Mutating a nanobody against an iron-sulfur cluster assembly accessory protein

The target, an iron-sulfur cluster assembly accessory protein from Cyanophyceae: MIQLTTAARQEIDRLRRRQKQPDAICRLNLQPSSCAEWAYALSLEPALGGAEDQIYEFDGIQLVVERSLLARIQGLKIDFAEDLTGGAFRFNNPLATESCRCGAAFATR

The starting nanobody, numbered sequentially like the target: QVQLQESGGGLVQAGGSLRLSCAAAGRTDSIAKIGWFRQAPGKEREFVGTMLWKGGSTYYADSVKGRFIISRDNAKNTVYLQMNSLKPEDTAVYYCAALALNPGTNEMDLYWGQGTQVTVSS

Predicted starting complex, target first:
Amino acid sequence: MIQLTTAARQEIDRLRRRQKQPDAICRLNLQPSSCAEWAYALSLEPALGGAEDQIYEFDGIQLVVERSLLARIQGLKIDFAEDLTGGAFRFNNPLATESCRCGAAFATR
Amino acid sequence: QVQLQESGGGLVQAGGSLRLSCAAAGRTDSIAKIGWFRQAPGKEREFVGTMLWKGGSTYYADSVKGRFIISRDNAKNTVYLQMNSLKPEDTAVYYCAALALNPGTNEMDLYWGQGTQVTVSS
Repeated sequence: MIQLTTAARQEIDRLRRRQKQPDAICRLNLQPSSCAEWAYALSLEPALGGAEDQIYEFDGIQLVVERSLLARIQGLKIDFAEDLTGGAFRFNNPLATESCRCGAAFATR
Repeated sequence: QVQLQESGGGLVQAGGSLRLSCAAAGRTDSIAKIGWFRQAPGKEREFVGTMLWKGGSTYYADSVKGRFIISRDNAKNTVYLQMNSLKPEDTAVYYCAALALNPGTNEMDLYWGQGTQVTVSS
């Protein structure tokens, strides 16, 4: 089960307001990365998702993930921490076998 | 679960107005958001606008902002898209969609209406 901490939810909500998209869904995607196989990407979009998506509710935040990605991120915890870099999302993936120093990218076996 | 039925499509001259309706039925208390989308021939489905079910806050695509207005009946089960100052490029099949929470989970499902054709002649 994917987890979204209160801190991460609050930061997503703040970003929605800053971009004047208070209703935006939050898409989690995986992108190729220079420091590992995959990088996590969070984006805001006004769409409601599609047939290939799994959509989760986290206290007013809709998190959207393509179903094809779920096996790579099972048990993923998305957090937000201000003290490490002045504010950054953290991704703790129990399936990851390698992680970049920045914590924004990973590889699986 | 949630059923959506659109109506109000048709042929209209450029500069005219048309109001689409989306009647929601079933577990309408589970709806979090409802929106309008459109698809022109040969193009991908395009976001038009959304409304939060509770509170009624709206958001619009830039291409329709100021011309289209989403509203809801006081009975809370019918959503409207008022389309003003219509242009030929607004010609499309218009879809209503609702994002609703599944009971007893944090998972949501997306429900679509059948679509209604809007044709704007020059």

All structures and changes in binding described here are computed predictions, not measurements.

What does L52Y+M108F+L110I do to the nanobody? Its Leu52 touches target Asp23, Met108 lies along target Ile55, Tyr56 and Glu57, and Leu110 meets target Leu48 and Gly49. Prediction: the design ranks far lower, with no reliable binding arrangement. The two new rings may be too bulky, though no mutation is isolated.

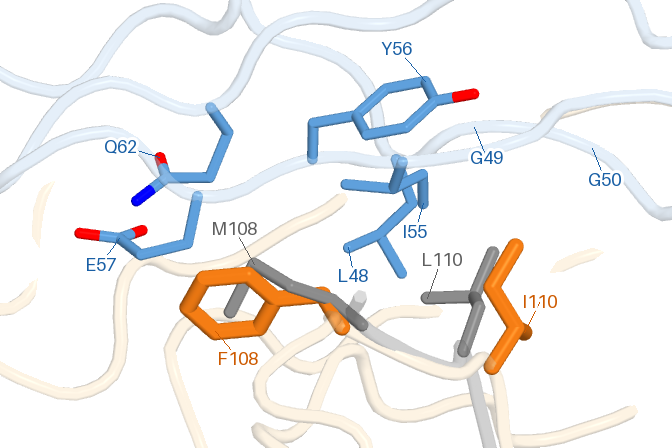
M108F and L110I near target Leu48 and Ile55 to Glu57, with old side chains gray, new ones orange and the target blue. Only one of the repeated predictions is pictured each time, with dashes for its possible hydrogen bonds; the text goes by what most predictions agree on, which may be fewer bonds.

How about L52N+Y59M+L110I? Alongside the same two leucines, this replaces binder Tyr59, which rests on target Gln21 and Pro46. Prediction: the modelled interaction gets stronger, and this becomes the baseline. Asn52 hydrogen-bonds to target Asp23, flexible Met59 adds target Asp23 and Ala24, and Ile110 adds target Gly50 and Ile55. Any of these could help, despite small losses at binder Lys33 and Phe37.

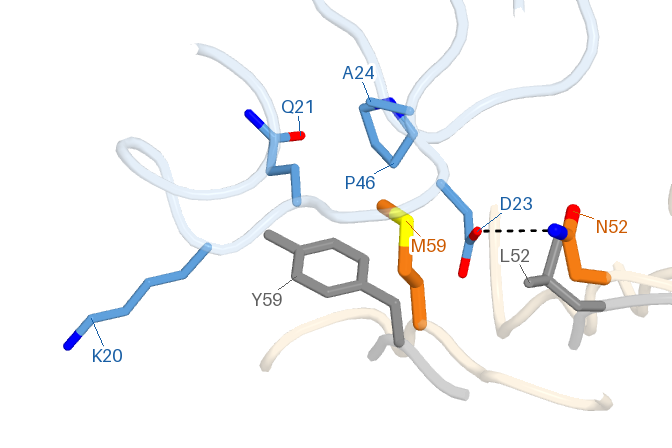
Y59M and L52N beside target Gln21, Asp23, Ala24 and Pro46.

What comes of M59Y+M108A+D109T? Binder Met59 touches four target loop residues, Met108 lines the strand from target Ile55 to Glu57, and Asp109 has no steady partner. Prediction: it ranks much worse. Ala108 keeps the backbone hydrogen bond to target Ile55 but cannot reach Tyr56 or Glu57, while Tyr59 gives up target Asp23 and Ala24. Lost packing is the likely cost.

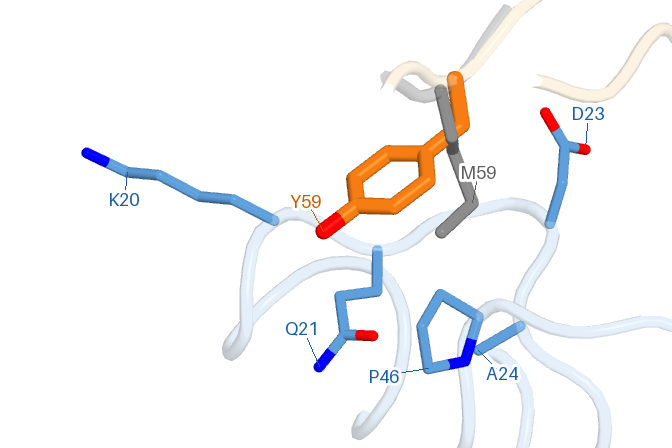
M59Y near target Gln21, Asp23, Ala24 and Pro46.

What about N106Q alone? In CDR3, binder Asn106 leans on target Tyr56 and pairs backbones with target Glu57. Prediction: the modelled interaction weakens. The longer Gln106 keeps the pairing but trades target Tyr56 for Phe58, apparently a poor exchange in this setting.

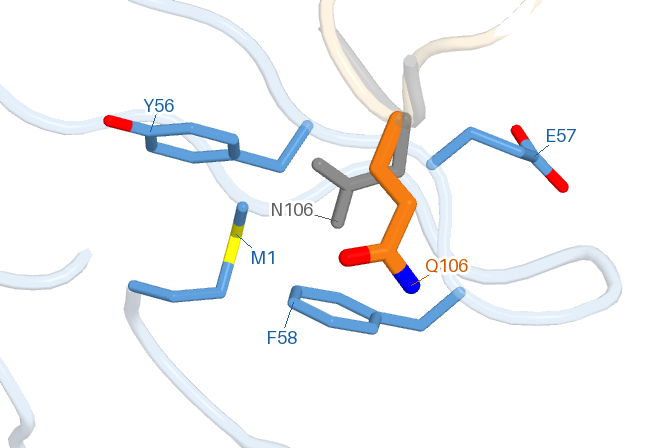
N106Q beside target Tyr56, Glu57 and Phe58.

Where does A32S+N52L+M59Y lead? Binder Ala32 makes no lasting contact, while Asn52 and Met59 both engage target Asp23. Prediction: the design ranks lower. Ser32 only grazes target Gln62, Leu52 cannot hydrogen-bond to Asp23, and Tyr59 again covers less of the loop. This suggests that the earlier CDR2 mutations matter, at least as a pair.

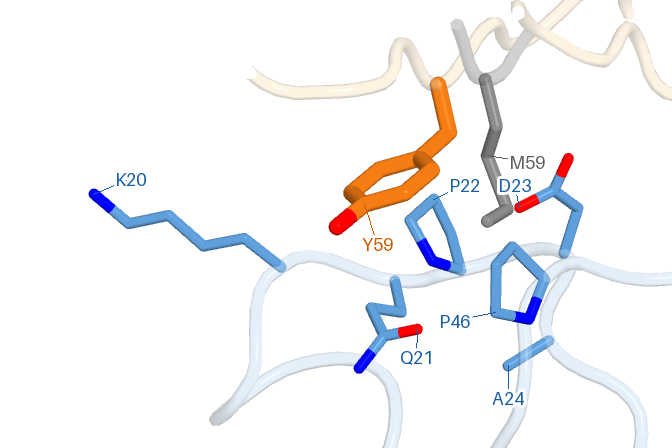
M59Y facing target Gln21 to Ala24 and Pro46.

Does S57T make a difference? Binder Ser57, in CDR2, hydrogen-bonds to target Asp23. Prediction: the ranking is essentially unchanged, and the baseline stays. Threonine also has a hydroxyl and keeps that bond, so its extra methyl seems merely tolerated.

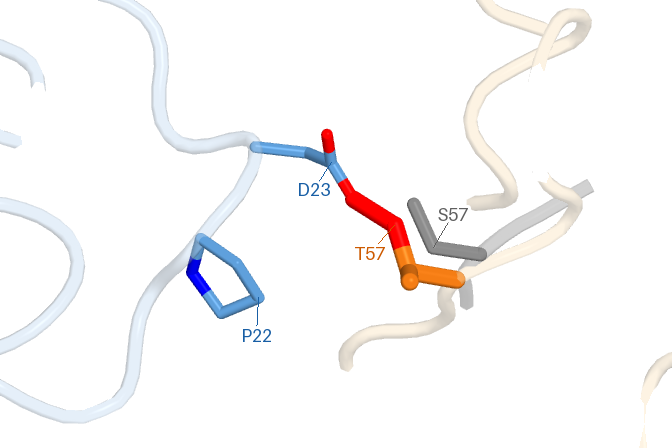
S57T next to target Pro22 and Asp23.

What happens with K33R+N52L+M59Y? The two CDR2 residues hold the target's Asp23 loop. Binder Lys33 bonds to the Asp23 backbone, touches target Leu48 and Gln62, and sits near the like-charged target Arg16. Prediction: the modelled interaction gets weaker. Arg33 reaches target Ile25 and hydrogen-bonds to Gln62, but remains near Arg16. Leu52 loses the Asp23 bond and Tyr59 touches only target Pro46, so arginine need not be the cause.

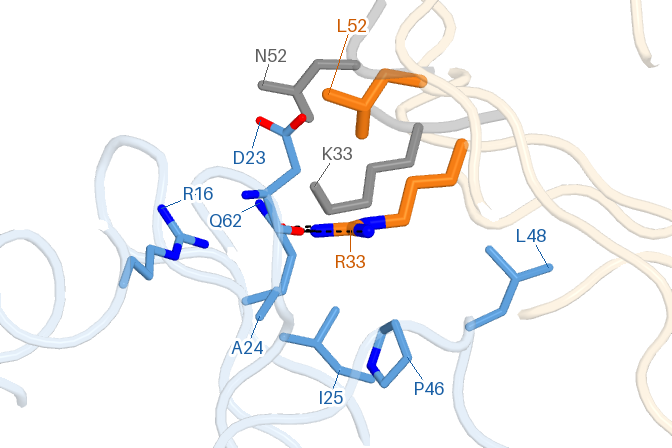
K33R and N52L among target Arg16, Asp23, Ile25, Leu48 and Gln62.

How does N52Y+T58I+N106S fare? Binder Asn52 bonds to target Asp23, Thr58 just brushes it, and Asn106 sits against target Tyr56 and Glu57. Prediction: it ranks far worse, and no dependable complex emerges. Both designs with Tyr52 share this fate, hinting that a ring fits poorly there, although each carries other mutations.

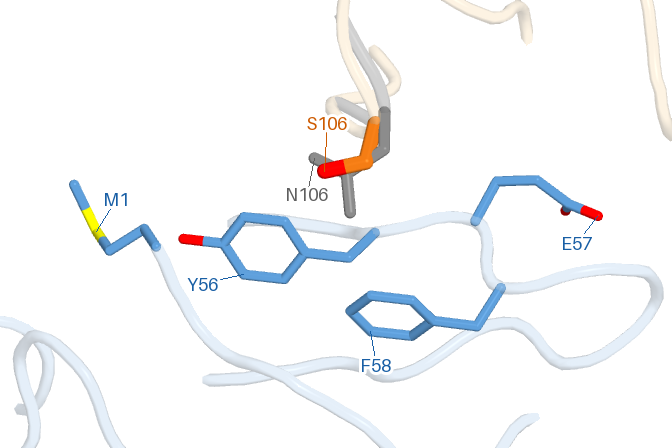
N106S near target Tyr56, Glu57 and Phe58.

What does N106R do by itself? It replaces the binder asparagine touching target Tyr56 and Glu57 with a long, positive side chain. Prediction: the design ranks about level, leaving the baseline in place. Like glutamine, Arg106 moves from target Tyr56 to Phe58, but it adds another hydrogen bond to the Glu57 backbone, which may compensate.

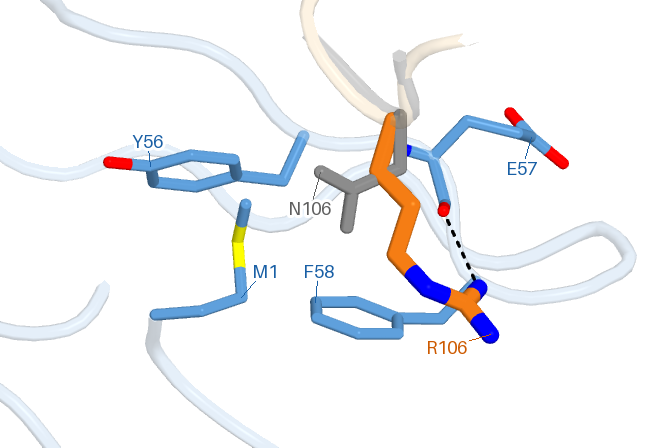
N106R beside target Tyr56, Glu57 and Phe58.

And D109T on its own? Binder Asp109 lies in CDR3 without a stable target contact. Prediction: the modelled interaction strengthens, and Thr109 joins the baseline. Threonine has no steady partner either, so contacts do not explain the gain. Removing a negative charge near a rather acidic target is one possibility.

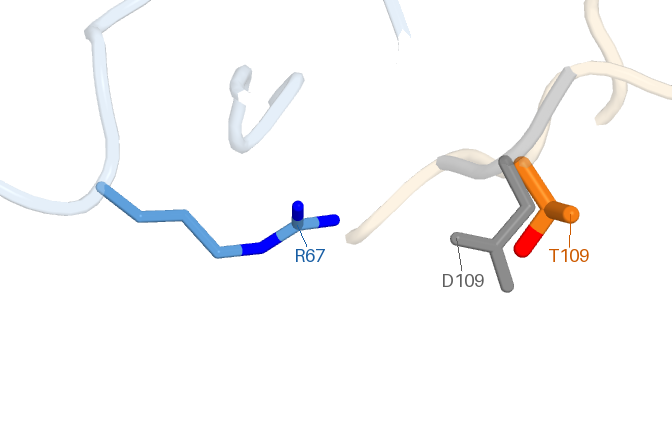
D109T shown with target Arg67.

What follows from S57R+L101F+I110T? Binder Ser57 bonds to target Asp23, Leu101 touches target Glu57, and Ile110 covers target Leu48 to Gly50 and Ile55. Prediction: the design ranks much lower. Arg57 forms a salt bridge with Asp23 and Phe101 still meets Glu57. Thr110 bonds to the Leu48 backbone but loses Gly50 and Ile55, and binder Met59 and Leu99 also shed contacts. The new polar bonds may not repay the lost packing.

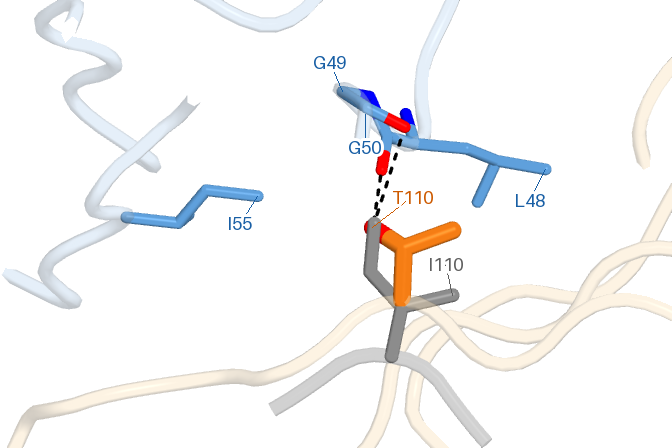
I110T against target Leu48, Gly49, Gly50 and Ile55.

What is the effect of A32M+T58N+N106Y? Binder Ala32 and Thr58 only skim target Gln62 and Asp23, respectively, while Asn106 holds target Tyr56 and Glu57. Prediction: the modelled interaction gets much weaker. Tyr106 reaches target Met1, Ile2 and Phe58, while Met32 and Asn58 offer little. Binder Leu99 loses target Gln62 and Ile110 loses target Leu48, so added bulk may shift CDR3.

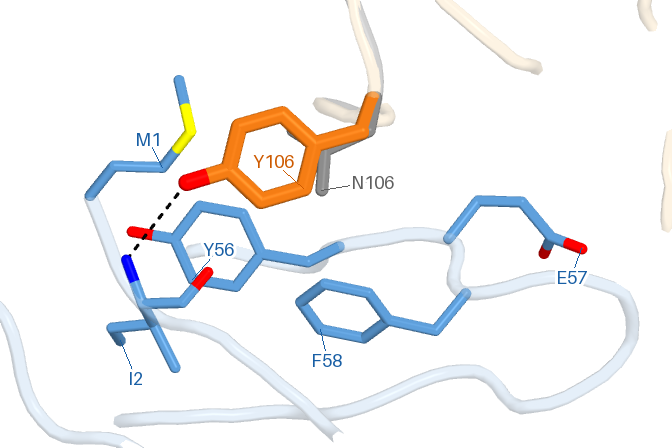
N106Y among target Met1, Ile2, Tyr56, Glu57 and Phe58.

How does K33R+N106F+M108Q turn out? Binder Lys33 contacts target Asp23, Ile25, Leu48 and Gln62, while Asn106 and Met108 pair backbones with the target strand. Prediction: it ranks far lower, without a trustworthy docked structure. Polar glutamine may replace methionine's packing poorly, but the three effects cannot be separated.

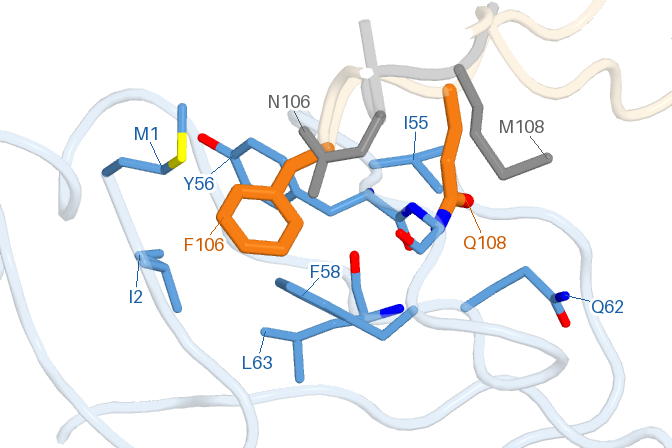
M108Q and N106F, laid onto the earlier design's pose, near target Ile55 to Phe58 and Gln62.

What about M59F+A97R+E107Y? Binder Met59 spans target Gln21, Asp23, Ala24 and Pro46, Ala97 grazes target Leu48, and Glu107 touches target Gln54 and Tyr56. Prediction: the design ranks much worse and finds no convincing placement. All three replacements are larger, so crowding is plausible, though there are no contacts to confirm it.

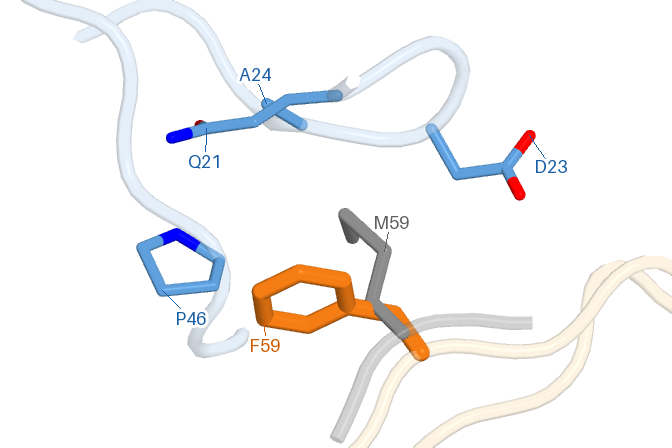
M59F near target Gln21, Asp23, Ala24 and Pro46.

What does S57A+L101D+N106R bring? Binder Ser57 bonds to target Asp23, and both Leu101 and Asn106 contact target Glu57. Prediction: the modelled interaction is weaker. Ala57 loses the hydrogen bond and Asp101 puts a negative charge beside Glu57, although binder Lys33 gains a salt bridge to Asp23. Arg106 made little difference alone, so the other two are likelier causes.

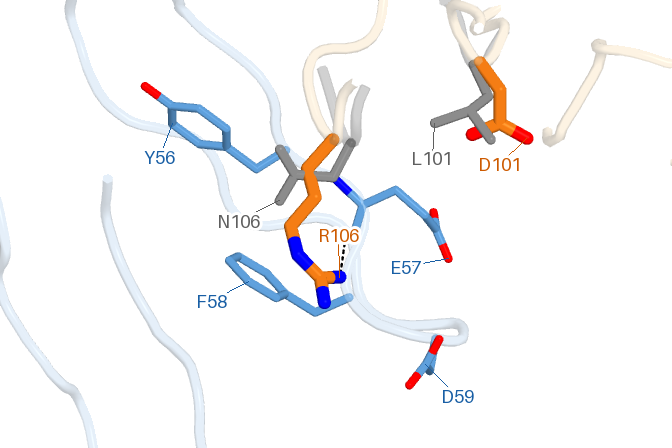
N106R and L101D beside target Tyr56, Glu57 and Phe58.

Where does G55S+S57T+N106Q land? Binder Gly55 has no steady contact, Ser57 bonds to target Asp23, and Asn106 meets target Tyr56 and Glu57. Prediction: it ranks higher and becomes the baseline. Ser55 stays clear of the target, Thr57 shifts to target Pro22, Gln106 touches target Phe58, and binder Lys33 forms a salt bridge with Asp23. Tried singly on an earlier baseline, S57T was neutral and N106Q ranked lower, so the gain may involve Ser55 or the combination.

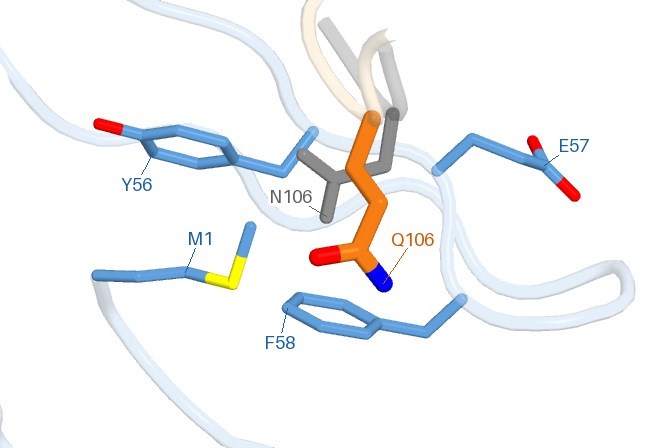
N106Q alongside target Tyr56, Glu57 and Phe58.

That design is the best overall, ranking far higher than the start. It carries L52N+G55S+S57T+Y59M+N106Q+D109T+L110I, and its predicted interface is confident.

The final nanobody: QVQLQESGGGLVQAGGSLRLSCAAAGRTDSIAKIGWFRQAPGKEREFVGTMNWKSGTTMYADSVKGRFIISRDNAKNTVYLQMNSLKPEDTAVYYCAALALNPGTQEMTIYWGQGTQVTVSS

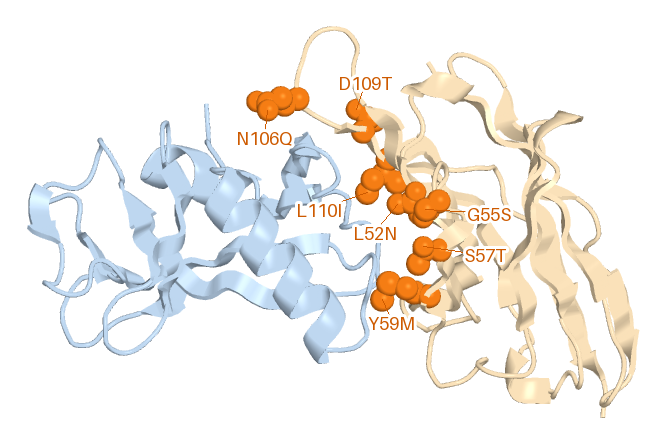
The final complex, with the target pale blue, the binder pale orange and the changed side chains as orange spheres.

The predictions favor a binder that holds three target patches. Around target Asp23, they favor polar partners, binder Lys33 and Asn52, with flexible Met59 stretching toward target Pro46. Around target Leu48, they favor hydrophobic packing from binder Phe37, Phe47, Leu99 and Ile110. Along target Ile55 to Glu57, they favor backbone pairing through binder positions 106 and 108, with methionine at 108 and uncharged Leu101 nearby. The preferred side chain at 106 seems to depend on context, and threonine beats aspartate at 109.

Designs rank lower with aromatic rings at binder positions 52, 59 or 106, any tested replacement of Met108, threonine at 110, or an acid facing target Glu57. These warnings come from combined mutations, so they are leads rather than firm rules.